Student: What is the target, and where does the binder sit on it?

Tutor: It is a dinitrogenase iron-molybdenum cofactor biosynthesis protein from Bacillota, or possibly one domain of it. The binder, a nanobody, covers helical surface and an adjoining loop. All structures and binding effects here come from computation, with nothing measured in the lab.

Student: The target sequence is: MLIAVSAFGKNQDSEVNPRLGRCEYFVLYDTDTDKYSSIDNTGRFSQGAAGIATASLLSNQKVQVVITGNIGPNAYTALEAAGIEVFTGAKGTAQDVIKDYQKDLLSKANAPNVGPHGR

The starting nanobody, numbered sequentially rather than by an antibody scheme, is: QVQLQESGGGLVQAGGSLRLSCAASGSVSSNNPMGWYRQAPGKQREFVAISGGKFSFEAGSVKGRFTISRDNAKNTVYLQMNSLEPEDTAVYYCNVLAGVTEYWGQGTQVTVSA

Folding the sequences together gives this model.
């Protein structure tokens, strides 16, 4: 299973970037191989649809789960259509929030969160 | 460099159909997102549909009526527009995100009469 974390940097120690569509990188973690990798978020360069372009990028990478701080309505709907589960309100490093996810400590998003983050 | 040419716009009665085409010249891969936006008079440009790789997505306001498709051999995206309504009247723009650069077409007018 491939998990993506919106991040400011490329490695597992990178801080979560709370902005899904405008984050610089996604840190990727493969639960089957226990390996980290990363991709540039080229979707951030879409002026009118960064969240949707980001969802296209993640879908094409075969990401199944995304962990981020915030998600808007267009990005949420696009990720849901792609069958990608979303977890919001994440803080800390990419590896910290991946561990939290694997321990069932994160809450799945059921709607866009444009205000205070859930835990 | 990439250039985009839209075609297929025109005047149609409510309930009718149109198919828009957008051909890209230059280097565009199947994974570069290509999409459709529209701008009605006095309104902000709004997202309509996007295609990239195996991903496709239509905005909720047109879901079920509009379908995006793509022919990678021709570097062309299509927008099949069914059950058109007067509210669909707008200039429709094609767009591609190629690397860090976003390219836009000139637009094609779609007018839906009551």
């Amino acid at each position: 299973m491939l998990i993506a974390v919106s991040a400011f940097g490329k490695n597992q120690d990178s801080e979560v970037n709370p902005r899904l569509g405008r984050c610089e990188y996604f840190v990727l973690y493969d639960t089957d191989t226990d390996k980290y990798s990363s991709i540039d978020n080229t979707g951030r360069f879409s002026q009118g649809a960064a969240g949707i372009a980001t969802a296209s990028l993640l879908s094409n990478q075969k990401v199944q789960v995304v962990i981020t701080g915030n998600i808007g309505p267009n990005a949420y709907t696009a990720l849901e259509a792609a069958g990608i589960e979303v977890f919001t309100g994440a803080k800390g490093t990419a590896q910290d929030v991946i561990k939290d996810y694997q321990k069932d400590l994160l809450s799945k998003a059921n709607a866009p969160n444009v205000g205070p983050h859930g835990r | 460099q990439v250039q985009l040419q839209e075609s297929g716009g025109g005047l149609v009665q409510a309930g009718g159909s149109l198919r828009l085409s957008c051909a890209a010249s230059g280097s565009v891969s199947s994974n570069n997102p290509m999409g459709w936006y529209r701008q009605a008079p006095g309104k902000q440009r709004e997202f309509v549909a996007i295609s990239g790789g195996k991903f496709s997505f239509e905005a909720g306001s047109v879901k079920g009526r509009f379908t995006i498709s793509r022919d990678n051999a021709k570097n062309t995206v299509y927008l099949q527009m069914n059950s058109l309504e007067p509210e669909d009247t707008a200039v429709y723009y094609c767009n591609v995100l190629a690397g860090v650069t976003e390219y836009w077409g000139q637009g094609t007018q779609v007018t839906v009469s009551a």

Which parts meet?

Tutor: The binder's CDR2 lies against the target's helices, around Ile52 to Asn60 and Thr77 to Ala82. CDR3 meets the target's Phe45 and loop residues Ser46 and Gln47, while the binder's framework residues Tyr37 and Phe47 rest on the target's Ala49.

Student: What does the mutation F55Q do in CDR2?

Tutor: The binder's Phe55 lies against the target's Ala55, Ser56, Ser59 and Ala82. With glutamine, the candidate underperforms badly in silico and has no reliable pose. A polar amide is probably a poor substitute for a broad ring over these small side chains.

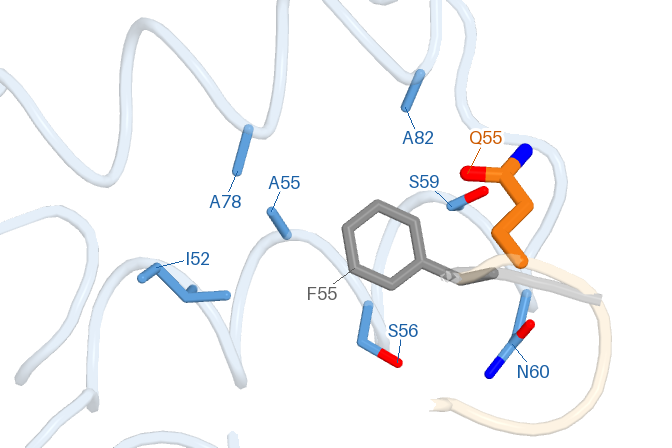
F55Q near the target's Ala55, Ser56, Ser59 and Ala82, with the old side chain gray, the new one orange and target residues blue. Each close-up shows one of several predicted models, with close polar atoms joined by dashes; some don't hold up in repeat predictions, and the text doesn't count them.

Student: And G52F, in the same loop?

Tutor: The binder's Gly52 makes a backbone hydrogen bond to the target's Asn60. Phenylalanine is predicted to weaken binding greatly, and the nanobody cannot be placed with confidence. There is likely no room for a ring so close to the helix.

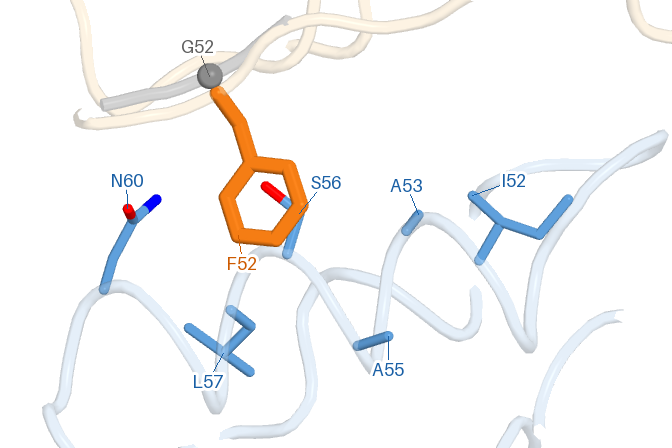
G52F with the target's Ala53, Ser56, Leu57 and Asn60.

Student: What about G52A?

Tutor: It replaces the same glycine, bonded to the target's Asn60, and is computed to be favorable, so this candidate becomes the current lead. The backbone bond stays and no new contact explains the gain. A methyl group may steady the loop while being small enough to fit.

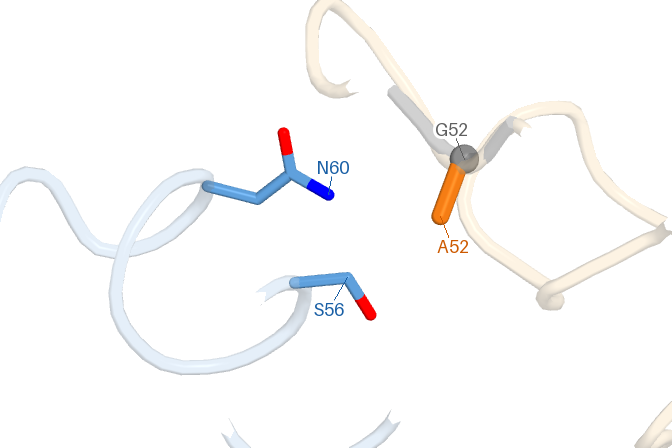
G52A beside the target's Ser56 and Asn60.

Student: How does F55L compare with that lead?

Tutor: It removes the ring from the target's Ala55, Ser56, Ser59 and Ala82, and it underperforms in silico. Leucine keeps Ala55 and Ser56 but trades the others for Ala78 and Ala81, and the binder's Phe47 and Ile50 lose contacts. Hydrophobicity alone seems insufficient without the flat shape.

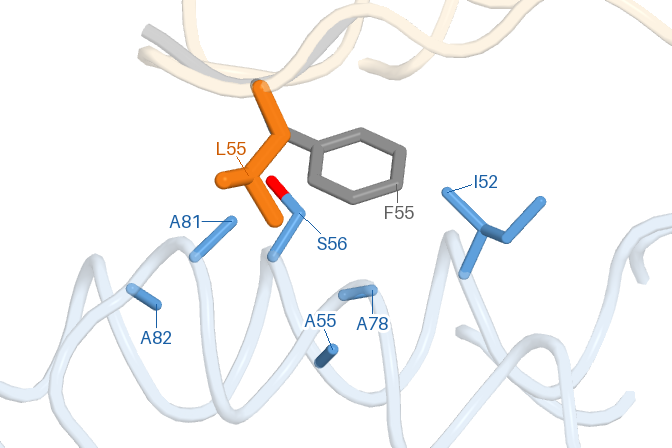
F55L among the target's Ala55, Ser56, Ala78, Ala81 and Ala82.

Student: What happens with E102S in CDR3?

Tutor: The binder's Glu102 rests on the target's Ser46 and hydrogen-bonds to the backbone of Gln47. Serine is computed to be strongly unfavorable. It only grazes the target's Phe45, and framework contacts rearrange. It is probably too short to hold the loop as glutamate does.

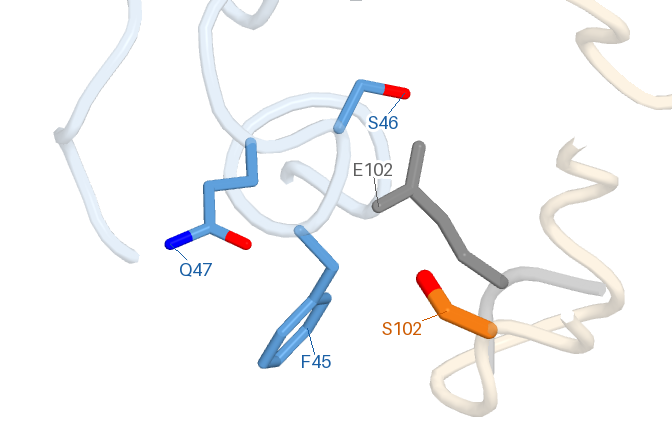
E102S next to the target's Phe45, Ser46 and Gln47.

Student: And I50R in CDR2?

Tutor: In the current lead, the binder's Ile50 touches the target's Ala53. Arginine is predicted to weaken binding sharply, leaving no dependable pose. It likely forces a long, charged side chain into a tight, nonpolar spot.

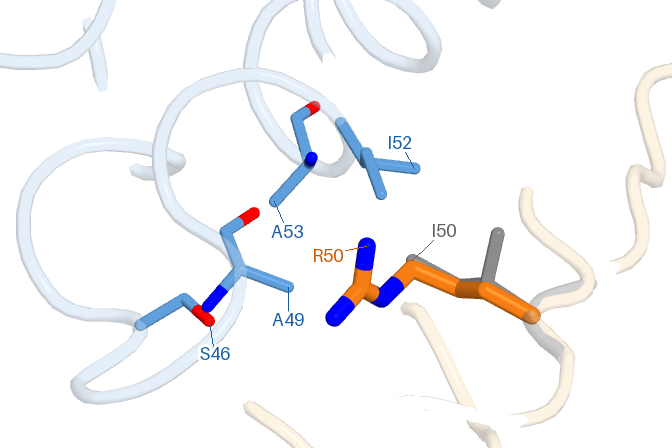
I50R with the target's Ser46, Ala49, Ile52 and Ala53.

Student: What does P33I do in CDR1?

Tutor: The binder's Pro33 just brushes the target's Ser56. The mutation is computed to be about neutral, so the lead stands. Isoleucine gains contact with the target's Ala53, but the binder's Phe55 loses the target's Ala82, and these shifts may cancel.

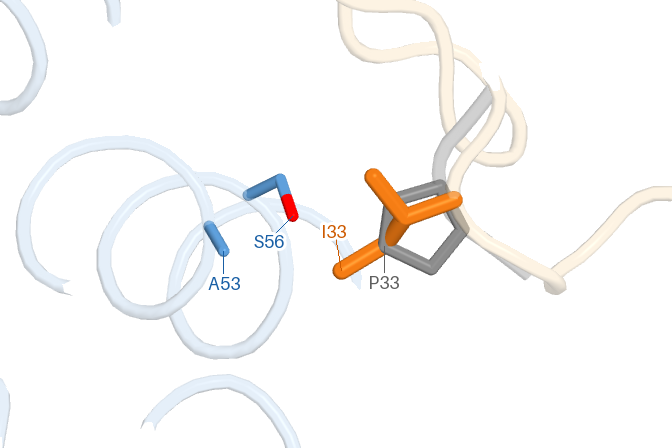
P33I near the target's Ala53 and Ser56.

Student: How about F57G in CDR2?

Tutor: The binder's Phe57 spans the target's Ile52, Thr77, Ala78 and Ala81. The glycine candidate underperforms by a wide margin in silico, with no trustworthy pose. Deleting the ring presumably uncovers this largely nonpolar patch and may loosen the loop too.

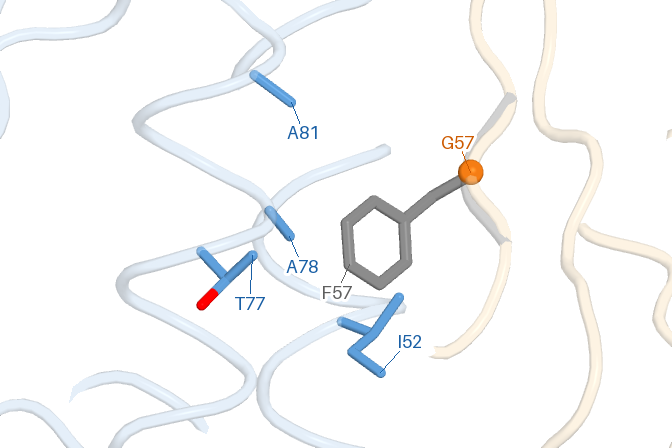
F57G with the target's Ile52, Thr77, Ala78 and Ala81.

Student: What about F55M?

Tutor: The binder's Phe55 again gives up its seat on the target's Ala55, Ser56, Ser59 and Ala82. The result is computed to be highly unfavorable. Methionine keeps much of that contact but swaps Ser59 for Ala78, and the binder's Ala52 loses its bond to the target's Asn60. A flexible chain may position CDR2 less well than a rigid ring.

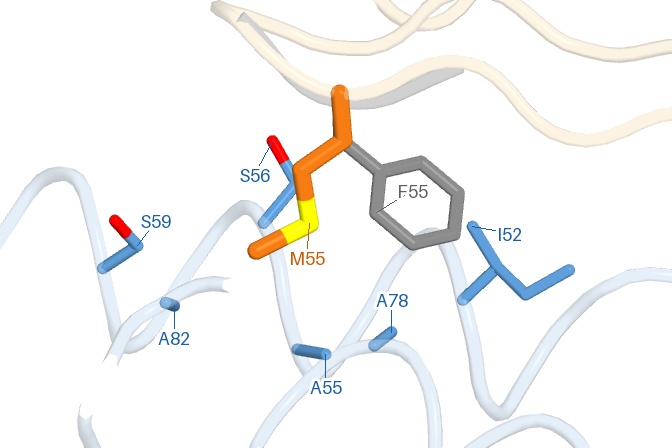
F55M among the target's Ala55, Ser56, Ser59, Ala78 and Ala82.

Student: And F55R?

Tutor: Arginine takes the place of that ring on the target's alanines and serines. Predicted binding weakens greatly, and no convincing pose emerges. The patch offers no acidic partner, so burying a positive charge there is probably costly.

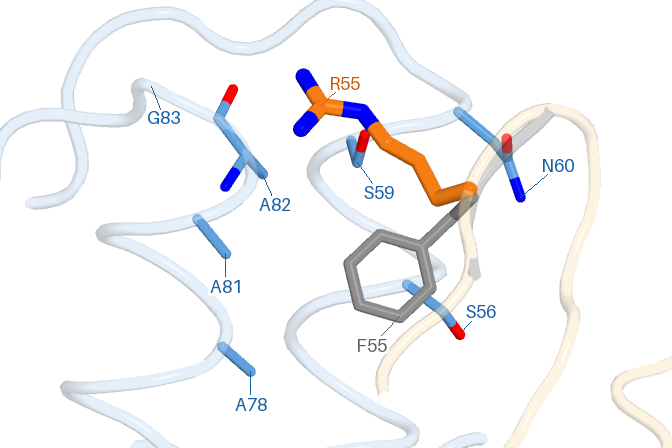
F55R near the target's Ser56, Ser59, Asn60 and Ala82.

Student: What does L97F do in CDR3?

Tutor: The binder's Leu97 leans on the target's Phe45. Phenylalanine underperforms severely in silico, and the complex has no well-defined arrangement. Aromatic rings can pair well, but this space may be shaped for a smaller, branched side chain.

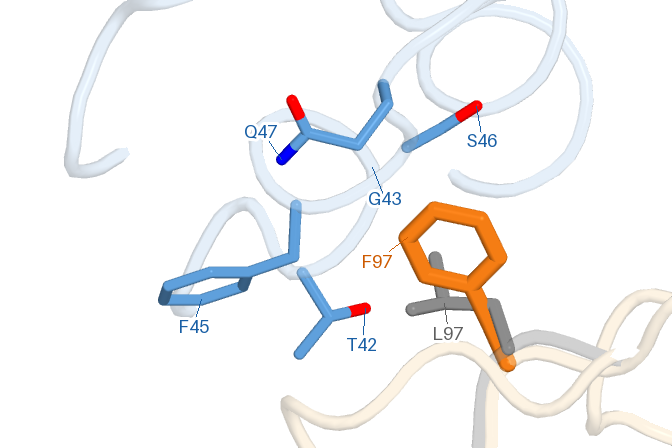
L97F with the target's Phe45, Ser46 and Gln47.

Student: How does E102T fare?

Tutor: It replaces the glutamate that holds the target's Ser46 and the Gln47 backbone, and is predicted to weaken binding substantially. Threonine hydrogen-bonds to the backbone of the target's Phe45 instead, while the binder's Phe47 and Ile50 lose their earlier contacts. A hydrogen bond made elsewhere apparently cannot stand in for glutamate's.

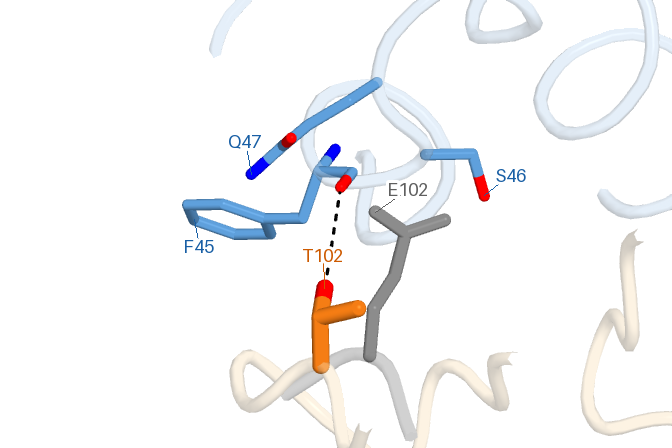
E102T beside the target's Phe45, Ser46 and Gln47.

Student: And K54H in CDR2?

Tutor: The binder's Lys54 bonds through its backbone to the target's Asn60, with its positive charge near the target's Lys62. Histidine outperforms it in silico, giving a new lead that also carries G52A. It keeps the backbone bond, lies against Asn60 and adds hydrogen bonds to Ser59 and Asn60. Being mostly uncharged, it probably also eases the repulsion.

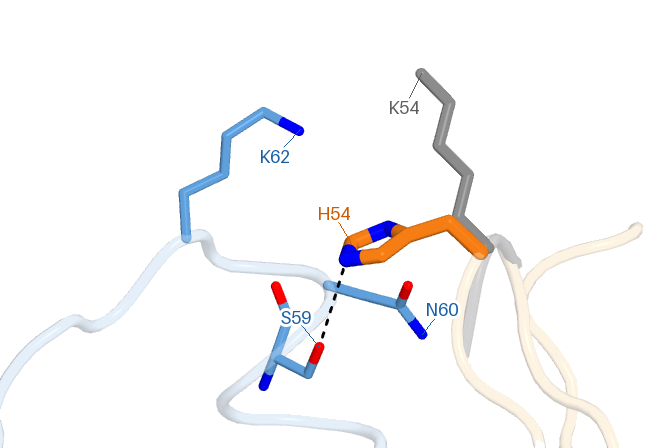
K54H with the target's Ser59, Asn60 and Lys62.

Student: What about I50L?

Tutor: The binder's Ile50 contacts the target's Ala53. Leucine is predicted to strengthen binding and joins G52A and K54H in the current lead. It reaches the target's Ile52 as well as Ala53, and the binder's Phe55 picks up the target's Ile52 and regains Ala55. Branching farther from the backbone seems to fit this surface better.

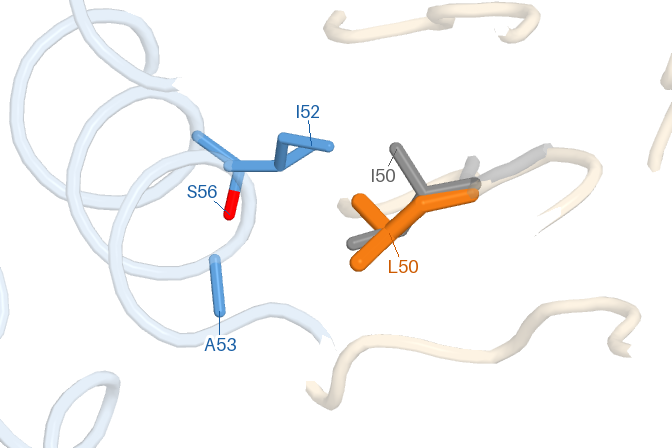
I50L near the target's Ile52, Ala53 and Ser56.

Student: What happens with G53L?

Tutor: The binder's Gly53 makes only glancing contact with the target's Asn60. Leucine is computed to be very unfavorable. It adds no real packing, while the binder's Ala52 loses its bond to the target's Asn60 and Leu50 loses the target's Ala53. The turn may need backbone angles that glycine adopts most easily.

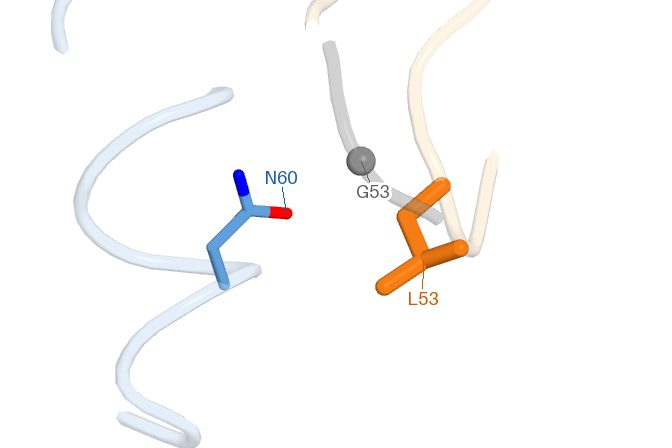
G53L beside the target's Asn60.

Student: And S30E in CDR1?

Tutor: The binder's Ser30 has no lasting contact with the target. Predicted binding is essentially unchanged, and the mutation is not kept. Glutamate finds no partner either, presumably because it faces solvent.

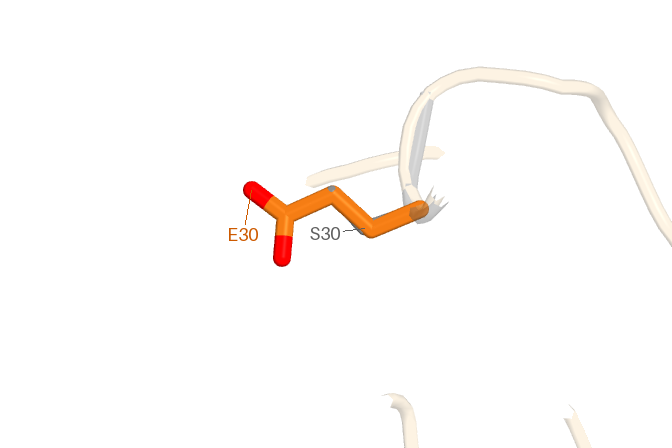
S30E, with no target residue close enough to draw.

Student: What does E102A do?

Tutor: It removes the glutamate from the target's Ser46 and Gln47 backbone, and the candidate underperforms heavily in silico. Alanine touches Gln47, and the binder's Trp104 gains a hydrogen bond to that residue, but this does not compensate. As with serine and threonine, glutamate's reach and carboxylate are probably what is missing.

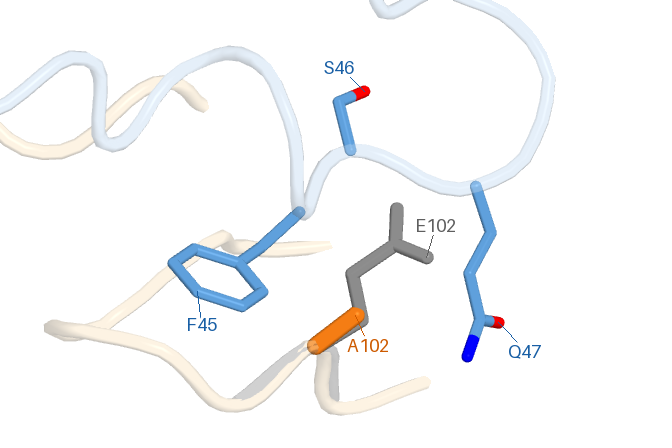
E102A with the target's Phe45, Ser46 and Gln47.

Student: How about F55S?

Tutor: The binder's Phe55 now covers the target's Ile52, Ala55, Ser56, Ser59 and Ala82. Serine is predicted to weaken binding drastically, with no credible pose. So small and polar a side chain likely leaves the patch bare.

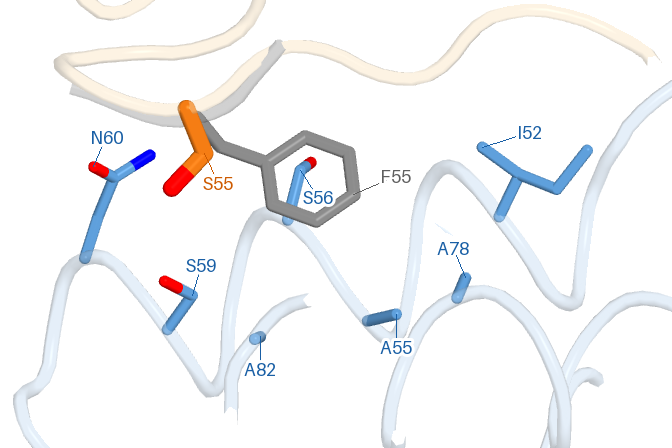
F55S near the target's Ile52, Ala55, Ser56, Ser59 and Ala82.

Student: And A98R in CDR3?

Tutor: The binder's Ala98 makes no consistent contact with the target. The arginine candidate performs about the same in silico, so the lead stays. Arginine also remains clear of the target, which suggests that the position points away from the interface.

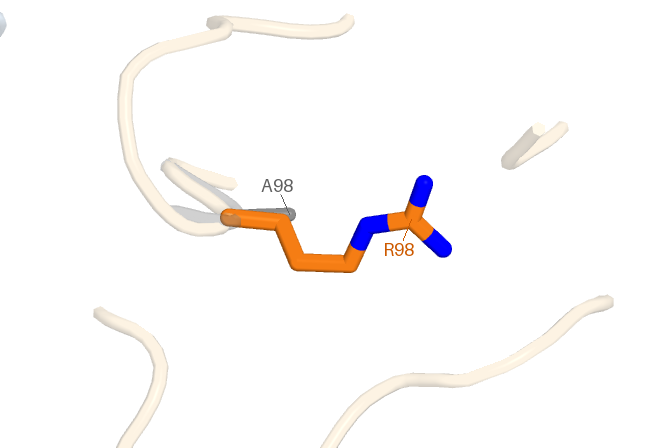
A98R, with no target residue within drawing range.

Student: Which design comes out best overall?

Tutor: The one carrying I50L, G52A and K54H, all in CDR2. It far outperforms the start in silico, and its interface is predicted with confidence. Its sequence is: QVQLQESGGGLVQAGGSLRLSCAASGSVSSNNPMGWYRQAPGKQREFVALSAGHFSFEAGSVKGRFTISRDNAKNTVYLQMNSLEPEDTAVYYCNVLAGVTEYWGQGTQVTVSA

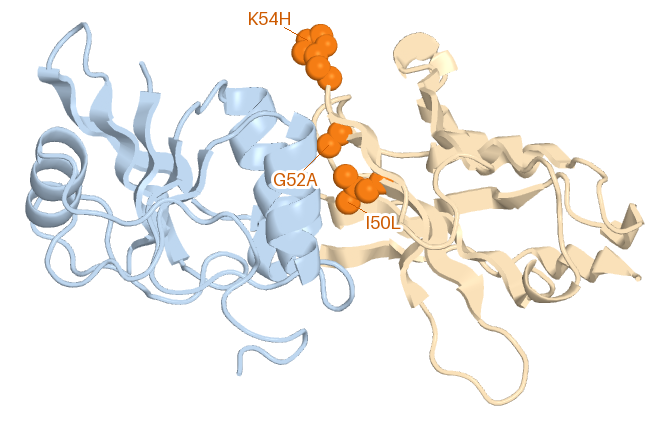
The whole final complex, with the target pale blue, the binder pale orange and the side chains that differ from the start as orange spheres.

Student: So what does this target want from a binder?

Tutor: The predictions favor phenylalanine at binder positions 55 and 57, spread over the target's Ile52 and the small residues around it. Every replacement tried at 55 loses ground, even the hydrophobic ones, while 57 is tested only against glycine. Leucine at binder position 50 extends this packing.

Toward the target's Asn60, they favor alanine at binder position 52, glycine at 53 and histidine at 54, with backbone hydrogen bonds from 52 and 54. Histidine's extra bonds do not show in the final model, so they are less certain than the removal of lysine's charge.

At the other end, they favor the binder's Leu97 against the target's Phe45, alongside Val100, and Glu102 reaching the target's Gln47 backbone. The binder's Tyr37 and Phe47 add framework contacts, though neither is varied.

They argue against arginine at binder positions 50 and 55, bulky side chains at 52 and 53, a ring at 97 and short side chains at 102. The mutations tried at 30, 33 and 98 make little predicted difference.